Substitutions in a nanobody against ribonuclease H

The target is bacterial ribonuclease H: MQKHLSGEDKTTAQAWIDGSSSGNPGLAGAGVIIKKGNEVLGSWQEFLGKTTNNVAEYKSLILAIRKSLELGIKRLVVYTDSELLHRQLTGRYRIRNPRIKELFAKVRELLKDLKDFRIKYIPREQNSEADRLARAARRRR

The starting nanobody, numbered sequentially, is: QLQLVESGGGLVQAGGSMRLSCAASRNIIGYNMGWHRQAPGKQRELVAKIILGVTTYADSVKGRFTISRDNTKNTVYLQMNSLKVEDTAVYYCAARDMTSGPYYWGQGTQVTVSS

Backbone model:
Amino acid sequence: MQKHLSGEDKTTAQAWIDGSSSGNPGLAGAGVIIKKGNEVLGSWQEFLGKTTNNVAEYKSLILAIRKSLELGIKRLVVYTDSELLHRQLTGRYRIRNPRIKELFAKVRELLKDLKDFRIKYIPREQNSEADRLARAARRRR
Amino acid sequence: QLQLVESGGGLVQAGGSMRLSCAASRNIIGYNMGWHRQAPGKQRELVAKIILGVTTYADSVKGRFTISRDNTKNTVYLQMNSLKVEDTAVYYCAARDMTSGPYYWGQGTQVTVSS
Repeated sequence: MQKHLSGEDKTTAQAWIDGSSSGNPGLAGAGVIIKKGNEVLGSWQEFLGKTTNNVAEYKSLILAIRKSLELGIKRLVVYTDSELLHRQLTGRYRIRNPRIKELFAKVRELLKDLKDFRIKYIPREQNSEADRLARAARRRR
Repeated sequence: QLQLVESGGGLVQAGGSMRLSCAASRNIIGYNMGWHRQAPGKQRELVAKIILGVTTYADSVKGRFTISRDNTKNTVYLQMNSLKVEDTAVYYCAARDMTSGPYYWGQGTQVTVSS
């Protein structure tokens, strides 16, 4: 039996994200995969133009949250292989860059519609699908 | 500017449970939220903190206390189980903006654990 309330129980969805840039700055892309249990709910990629790797990482997070909300997800765990993103979001490192502050503010607004949100740091080899999507998206198509 | 209001404190027997709530006056996502406590004659100490699902606990409460939050209600909780007399203290909700800004404190709520 699930530990959640009956009728209102929510299955936590999982998202893997990656932002990839061919330089710092360089042509960049975002990759996102969302799963619930073993079911893939979808995968997305987005060309980001020329930007830095950290901006690409934040935009991949924003993409994941937006797609999760579109799918009706209320509880979300995000996996990232970006230590910088993870440290900034969890308060271990201050955000000083104005561009990143703007993106962080966007994340905060989107998260208002979630009941639960967690972000976890994982090794790169455990994020290969999102990495492939992000690298492929660095080319305008 | 950010206001924090604690509730849920009171008297409980040792071995019992109690849940504290901290209601914030605005959106708390992006804040490092936490609970501190101050027992008579002691310095205020961190009990637990949480930001975006990352939690930290004082060694004295690990396995007994759980911090959680509901961002849609701007509320942080502290579930306290297996309470001990030494958990008796005034418990304060605390917040700090990660990007800049001051440290915010609630007024505190008394927790008294009787044997």

All structures and binding effects here are computed predictions rather than laboratory measurements.

Compared with the starting design, our first reference, the mutant carrying Ile51 to Asn in CDR2 shows about the same predicted affinity. Ile51 rests against target Thr90, but the polar replacement yields no reliable pose, so contacts cannot explain the tie. Ile51 stays.

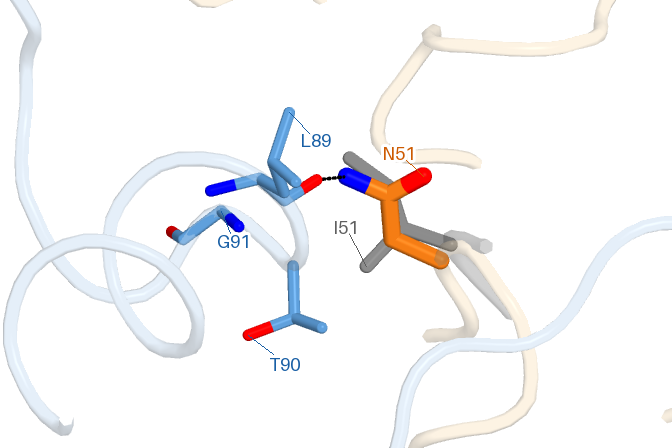
Ile51 to Asn near target Thr90, with the old side chain gray, the new one orange and target residues blue. These views use one predicted model apiece and draw its polar contacts as dashes; only those that persist from model to model count as bonds in the text.

Combining Asn27 to Ile in CDR1, Leu52 to Asn in CDR2 and Arg96 to His in CDR3 is predicted to impair binding. In the reference, Asn27 meets target Lys112, Arg96 sits near the like-charged target Arg94, and Leu52 lies against target Leu89 and Phe117. The mutant's placement is uncertain, but polar Asn52 may suit that hydrophobic patch poorly.

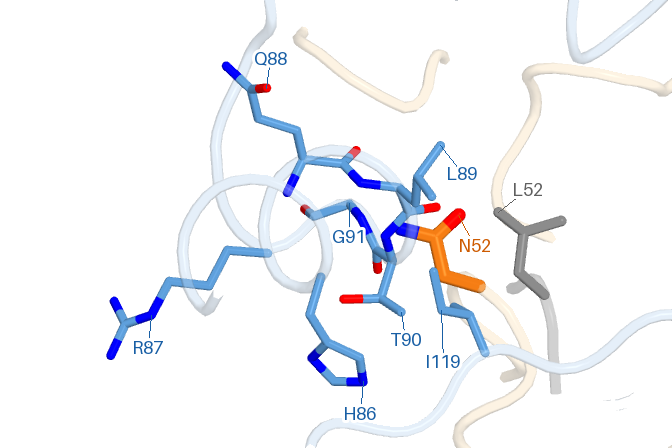
Leu52 to Asn, overlaid on the reference pose, near target Leu89 and Ile119.

For Thr56 to Ser in CDR2, with Met98 to Ile and Thr99 to Leu in CDR3, the computed verdict is detrimental. Thr56 has no steady contact, whereas Met98 touches target Leu89, Gly91 and Phe104, and Thr99 also meets Phe104. Branched isoleucine may fit less easily than flexible methionine, though no dependable pose confirms this.

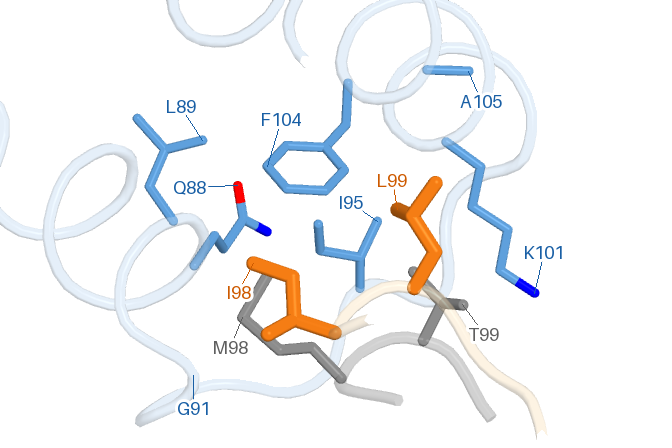
Met98 to Ile and Thr99 to Leu near target Leu89 and Phe104.

With Gly30 to Asp in CDR1, Leu52 to Tyr and Arg96 to Phe, the nanobody's predicted hold loosens. Gly30 only grazes target Phe104 and Arg108. Added bulk there or at the already packed position 52 could crowd the interface, but the new contacts are unresolved.

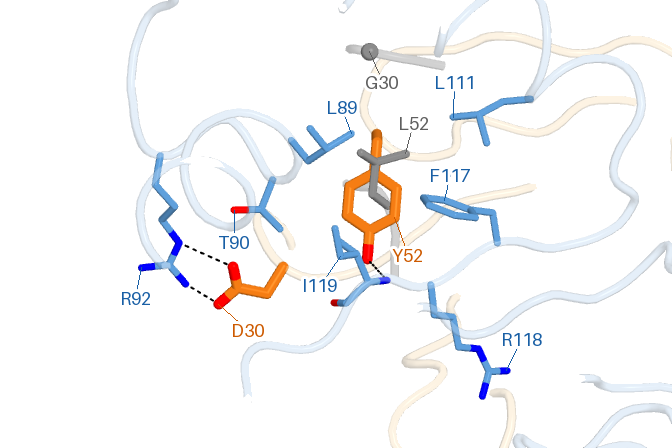
Leu52 to Tyr and Gly30 to Asp near target Leu89, Leu111 and Phe117.

The mutant with Leu52 to Gly, Val54 to Gln and Met98 to Thr, modelled with the target, is seemingly a weaker binder. It has no settled pose. All three substitutions remove hydrophobic side chains that touch the target, including Val54 of CDR2 at target Thr90, so lost packing is a plausible cause.

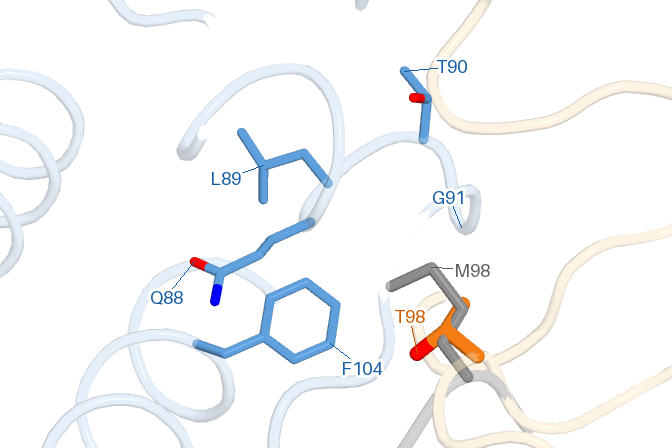
Met98 to Thr, overlaid on the reference pose, near target Leu89, Gly91 and Phe104.

As for Ile51 to His, Leu52 to Trp and Val54 to Ser, predicted binding suffers. The original aliphatic trio covers target Leu89, Thr90 and Phe117. Two polar groups and a bulky ring may match that surface badly, although the mutant cannot be placed with confidence.

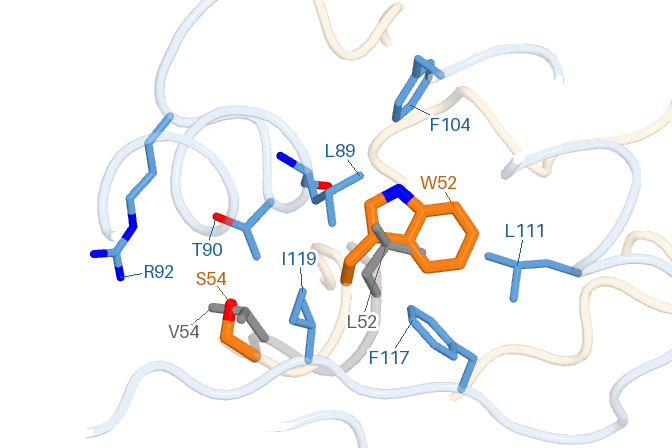
Leu52 to Trp and Val54 to Ser, overlaid on the reference pose, near target Leu89, Thr90 and Phe117.

Relative to the reference, the nanobody carrying Gly53 to Phe in CDR2 shows a loss of predicted affinity. Gly53 brushes target Phe117 and Arg118, beside the backbone hydrogen bond from Leu52 to target Ile119. No clear pose emerges, but the ring may crowd this pairing. The starting design remains the reference.

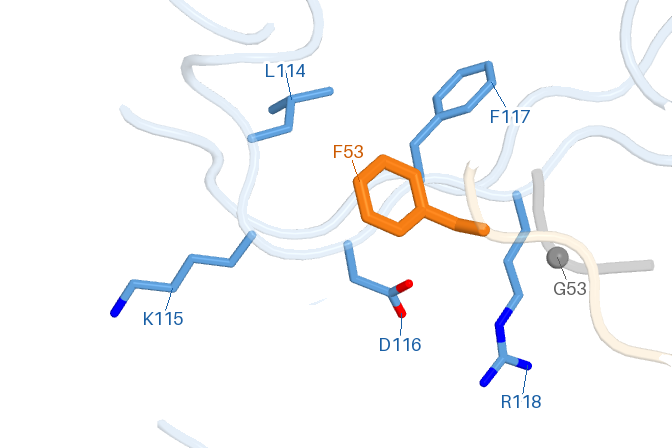
Gly53 to Phe near target Phe117 and Arg118.

Together, Gly30 to Ala and Met33 to Ile in CDR1 and Thr99 to Leu are predicted to improve binding greatly. Ala30 now packs against target Arg108, and Leu99 reaches beyond target Phe104 to Ala105 and Arg108. Neither residue at position 33 makes steady contact. Arg96 no longer sits close to target Arg94, and Met98 leaves target Gly91.

Fuller nonpolar coverage of the target helix probably helps, since even arginine offers a hydrocarbon stem to pack against. Yet Leu99 also appears in an earlier losing mutant, and no substitution can be credited alone. All three enter the reference.

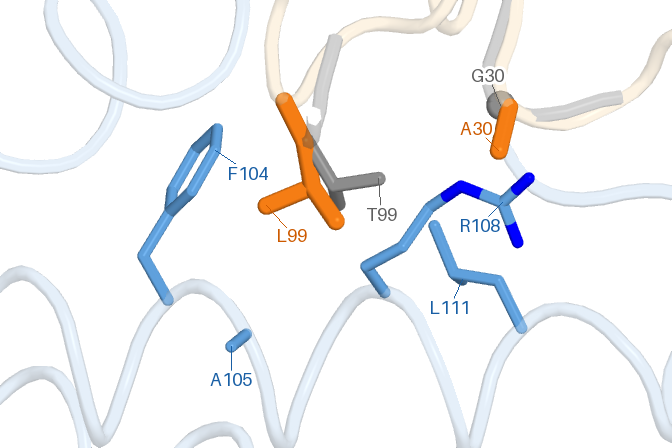
Thr99 to Leu and Gly30 to Ala near target Phe104, Ala105 and Arg108, with the old binder overlaid on the new pose.

For Tyr31 to Glu in CDR1, Leu52 to Glu and Asp97 to Arg in CDR3, the computed verdict is strongly detrimental. In the reference, Tyr31 skims target Arg108 and Asp97 forms a salt bridge with it. The mutant lacks a trustworthy pose, but reversing that charge and placing glutamate against a hydrophobic patch are both likely costs.

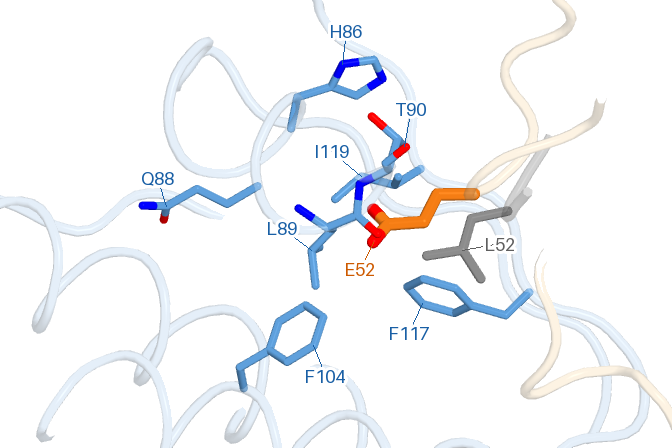
Leu52 to Glu, overlaid on the reference pose, near target Leu89, Phe117 and Ile119.

With Ala30 to Gly, Thr56 to Ser and Leu99 to Thr, the modelled hold loosens. The nanobody adopts a different pose, in which positions 30 and 99 leave target Arg108 and Thr99 meets target His86 and Thr90. Since Ile33 is still present, this suggests that Ala30, Leu99 or both matter, though Ser56 clouds the comparison.

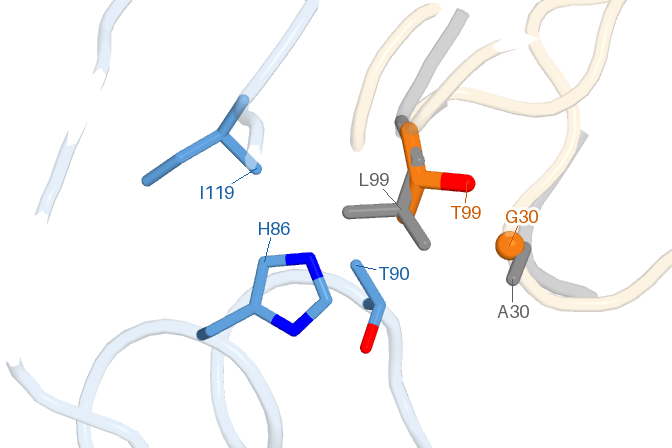
Leu99 to Thr and Ala30 to Gly near target His86 and Thr90, with the old binder overlaid on the new pose.

The mutant with Ile29 to Leu in CDR1, Leu52 to Ile and Gly53 to Asp appears, as modelled, to bind about as well as the reference. Leu29 keeps the contacts with target Leu111, Leu114, Asp116 and Phe117. Ile52 loses target Leu89 and the backbone bond to Ile119, and Ala30 loses its packing. Meanwhile, Asp53 forms a salt bridge with target Lys120, and Asn27 hydrogen-bonds to the backbone of target Leu114. Gains and losses may cancel, and the reference stands.

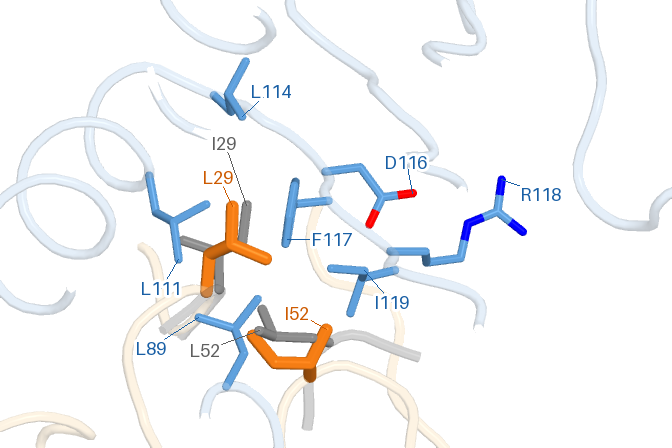
Leu52 to Ile and Ile29 to Leu near target Leu89, Leu111 and Phe117.

In the case of Ile51 to Thr, Leu52 to Ile and Leu99 to Ile, predicted binding suffers badly. The substitutions affect packing at target Thr90, Phe117 and Phe104, respectively, and leave no convincing pose. Isoleucine branches closer to the backbone than leucine, so shape may matter as well as hydrophobicity, and here there is no Asp53 that might compensate.

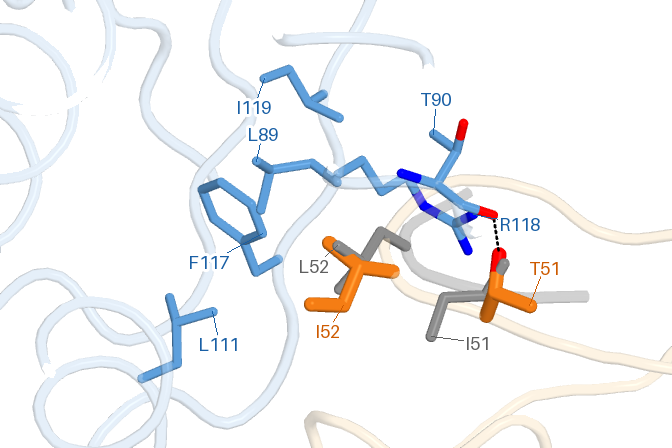
Leu52 to Ile and Ile51 to Thr near target Leu89, Thr90 and Phe117.

Against the reference, the nanobody carrying Asn27 to Asp, Val54 to Ile and Asp97 to Leu shows a large loss of predicted affinity. Asn27 only brushes target Leu114, and Val54 rests on target Thr90. The new contacts are uncertain, but leucine cannot keep Asp97's salt bridge to target Arg108, making it a likely contributor.

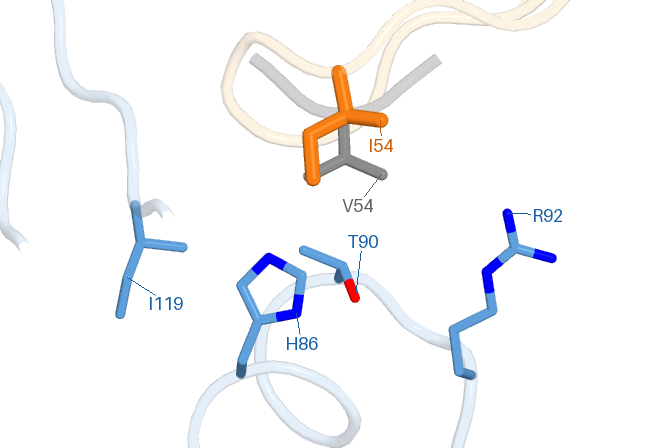
Val54 to Ile near target His86, Thr90 and Arg92.

Combining Ile29 to Ser, Tyr31 to Asp and Met98 to Phe is expected to impair binding severely. The pose changes, and neither Ser29 nor Asp31 holds a steady contact. Whereas Met98 lies against target Phe104, Arg108 and Leu111, Phe98 merely grazes target Thr90. Losing the hydrophobic cluster around target Leu111 may explain the result.

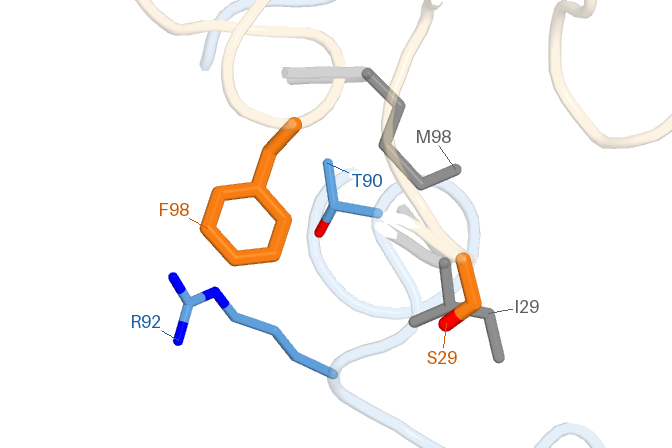
Met98 to Phe and Ile29 to Ser with target Thr90 and Arg92, the old binder overlaid on the new pose.

For Thr56 to Asp, with Arg96 to Glu and Gly101 to Tyr in CDR3, the computed verdict is beneficial. Asp56 turns a glancing contact with target Arg92 into a salt bridge. Where glycine has no steady partner, Tyr101 lies against target Arg94 and hydrogen-bonds to the backbone of target Ile95. Leu99 also gains target Lys101. Glu96 makes no steady contact, though its charge may suit this basic surface. The contributions are not separated, and all three substitutions join the reference.

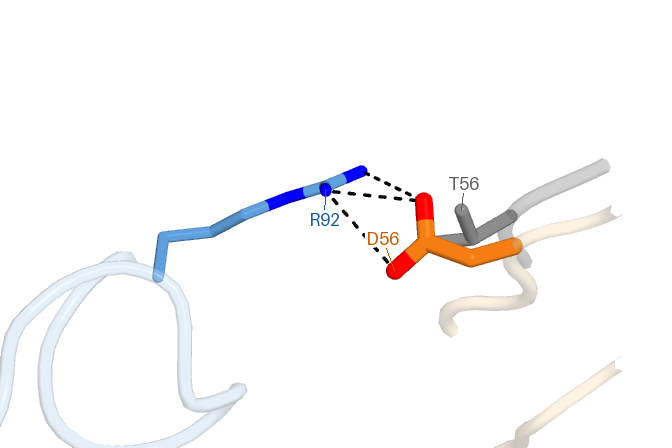
Thr56 to Asp beside target Arg92.

With Tyr31 to Ile, Met98 to Leu and Leu99 to Gln, the predicted hold loosens sharply. Position 31 still skims target Arg108, but Leu98 loses target Phe104. Gln99 keeps only Phe104, giving up target Lys101, Ala105 and Arg108. Reduced packing along the helix is the likely cause.

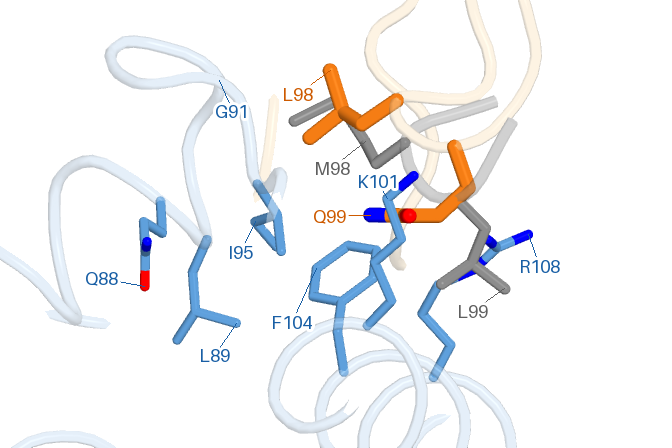
Leu99 to Gln and Met98 to Leu near target Lys101, Phe104 and Arg108.

The CDR3 mutant Pro102 to Lys, modelled in the complex, is seemingly a stronger binder, and becomes the reference. Neither residue steadily touches the target, so contacts do not explain the gain. Removing proline's backbone constraint might let the loop settle more favorably.

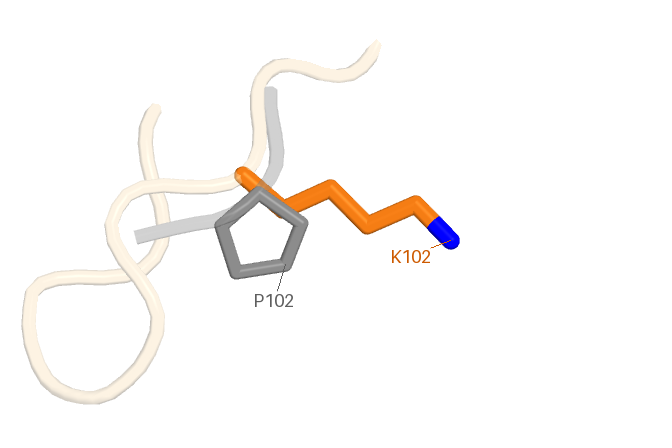
Pro102 to Lys, with no target residue close enough to draw.

As for Asn32 to Phe in CDR1, predicted binding suffers greatly. Both side chains only graze target Thr90, but the salt bridge from Asp56 to target Arg92 disappears. The ring may disturb its surroundings while adding no useful packing, and Asn32 stays.

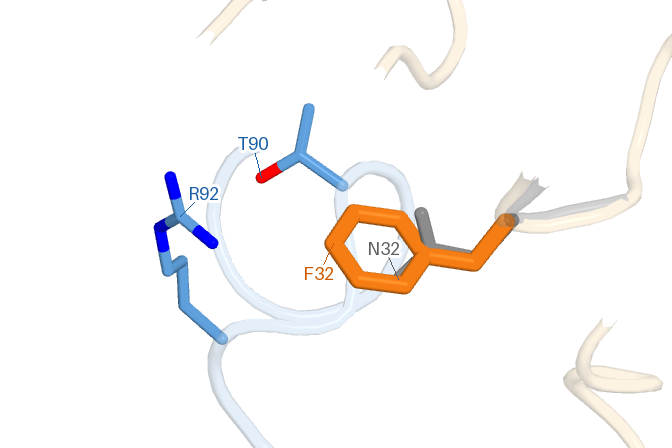
Asn32 to Phe near target Thr90 and Arg92.

The best design, predicted to bind far better than the start, carries Gly30 to Ala, Met33 to Ile, Thr56 to Asp, Arg96 to Glu, Thr99 to Leu, Gly101 to Tyr and Pro102 to Lys: QLQLVESGGGLVQAGGSMRLSCAASRNIIAYNIGWHRQAPGKQRELVAKIILGVTDYADSVKGRFTISRDNTKNTVYLQMNSLKVEDTAVYYCAAEDMLSYKYYWGQGTQVTVSS

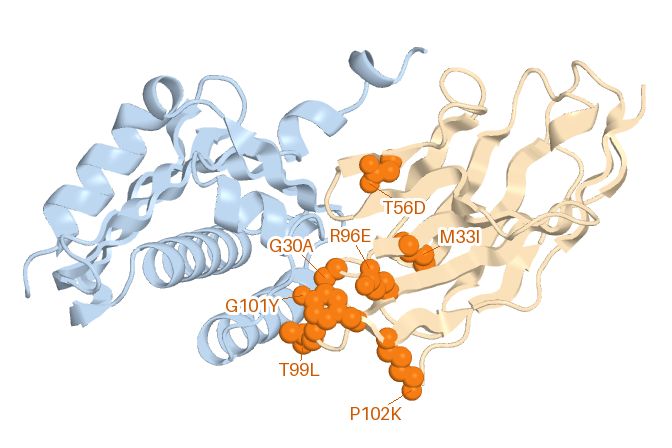
The final complex, with the target pale blue, the nanobody pale orange and the substituted side chains as orange spheres.

Against this target, the predictions favor aliphatic packing supported by acidic side chains. On the nanobody, Ile29, Ala30, Met98 and Leu99 cover the target surface around Phe104, Arg108 and Leu111. Ile51 and Val54 meet target Thr90, while Leu52 fits against target Leu89 and Phe117 and pairs with the backbone of Ile119. Asp56 and Asp97 complement target Arg92 and Arg108, and Tyr101 offers a ring to target Arg94. Lys102 is favored over proline despite making no steady contact.

The predictions disfavor phenylalanine at nanobody positions 32 and 53. Less certainly, because these substitutions come in groups, they also disfavor polar, aromatic or very small residues at 52, polar ones at 29 and 99, and replacing Asp97 or Met98.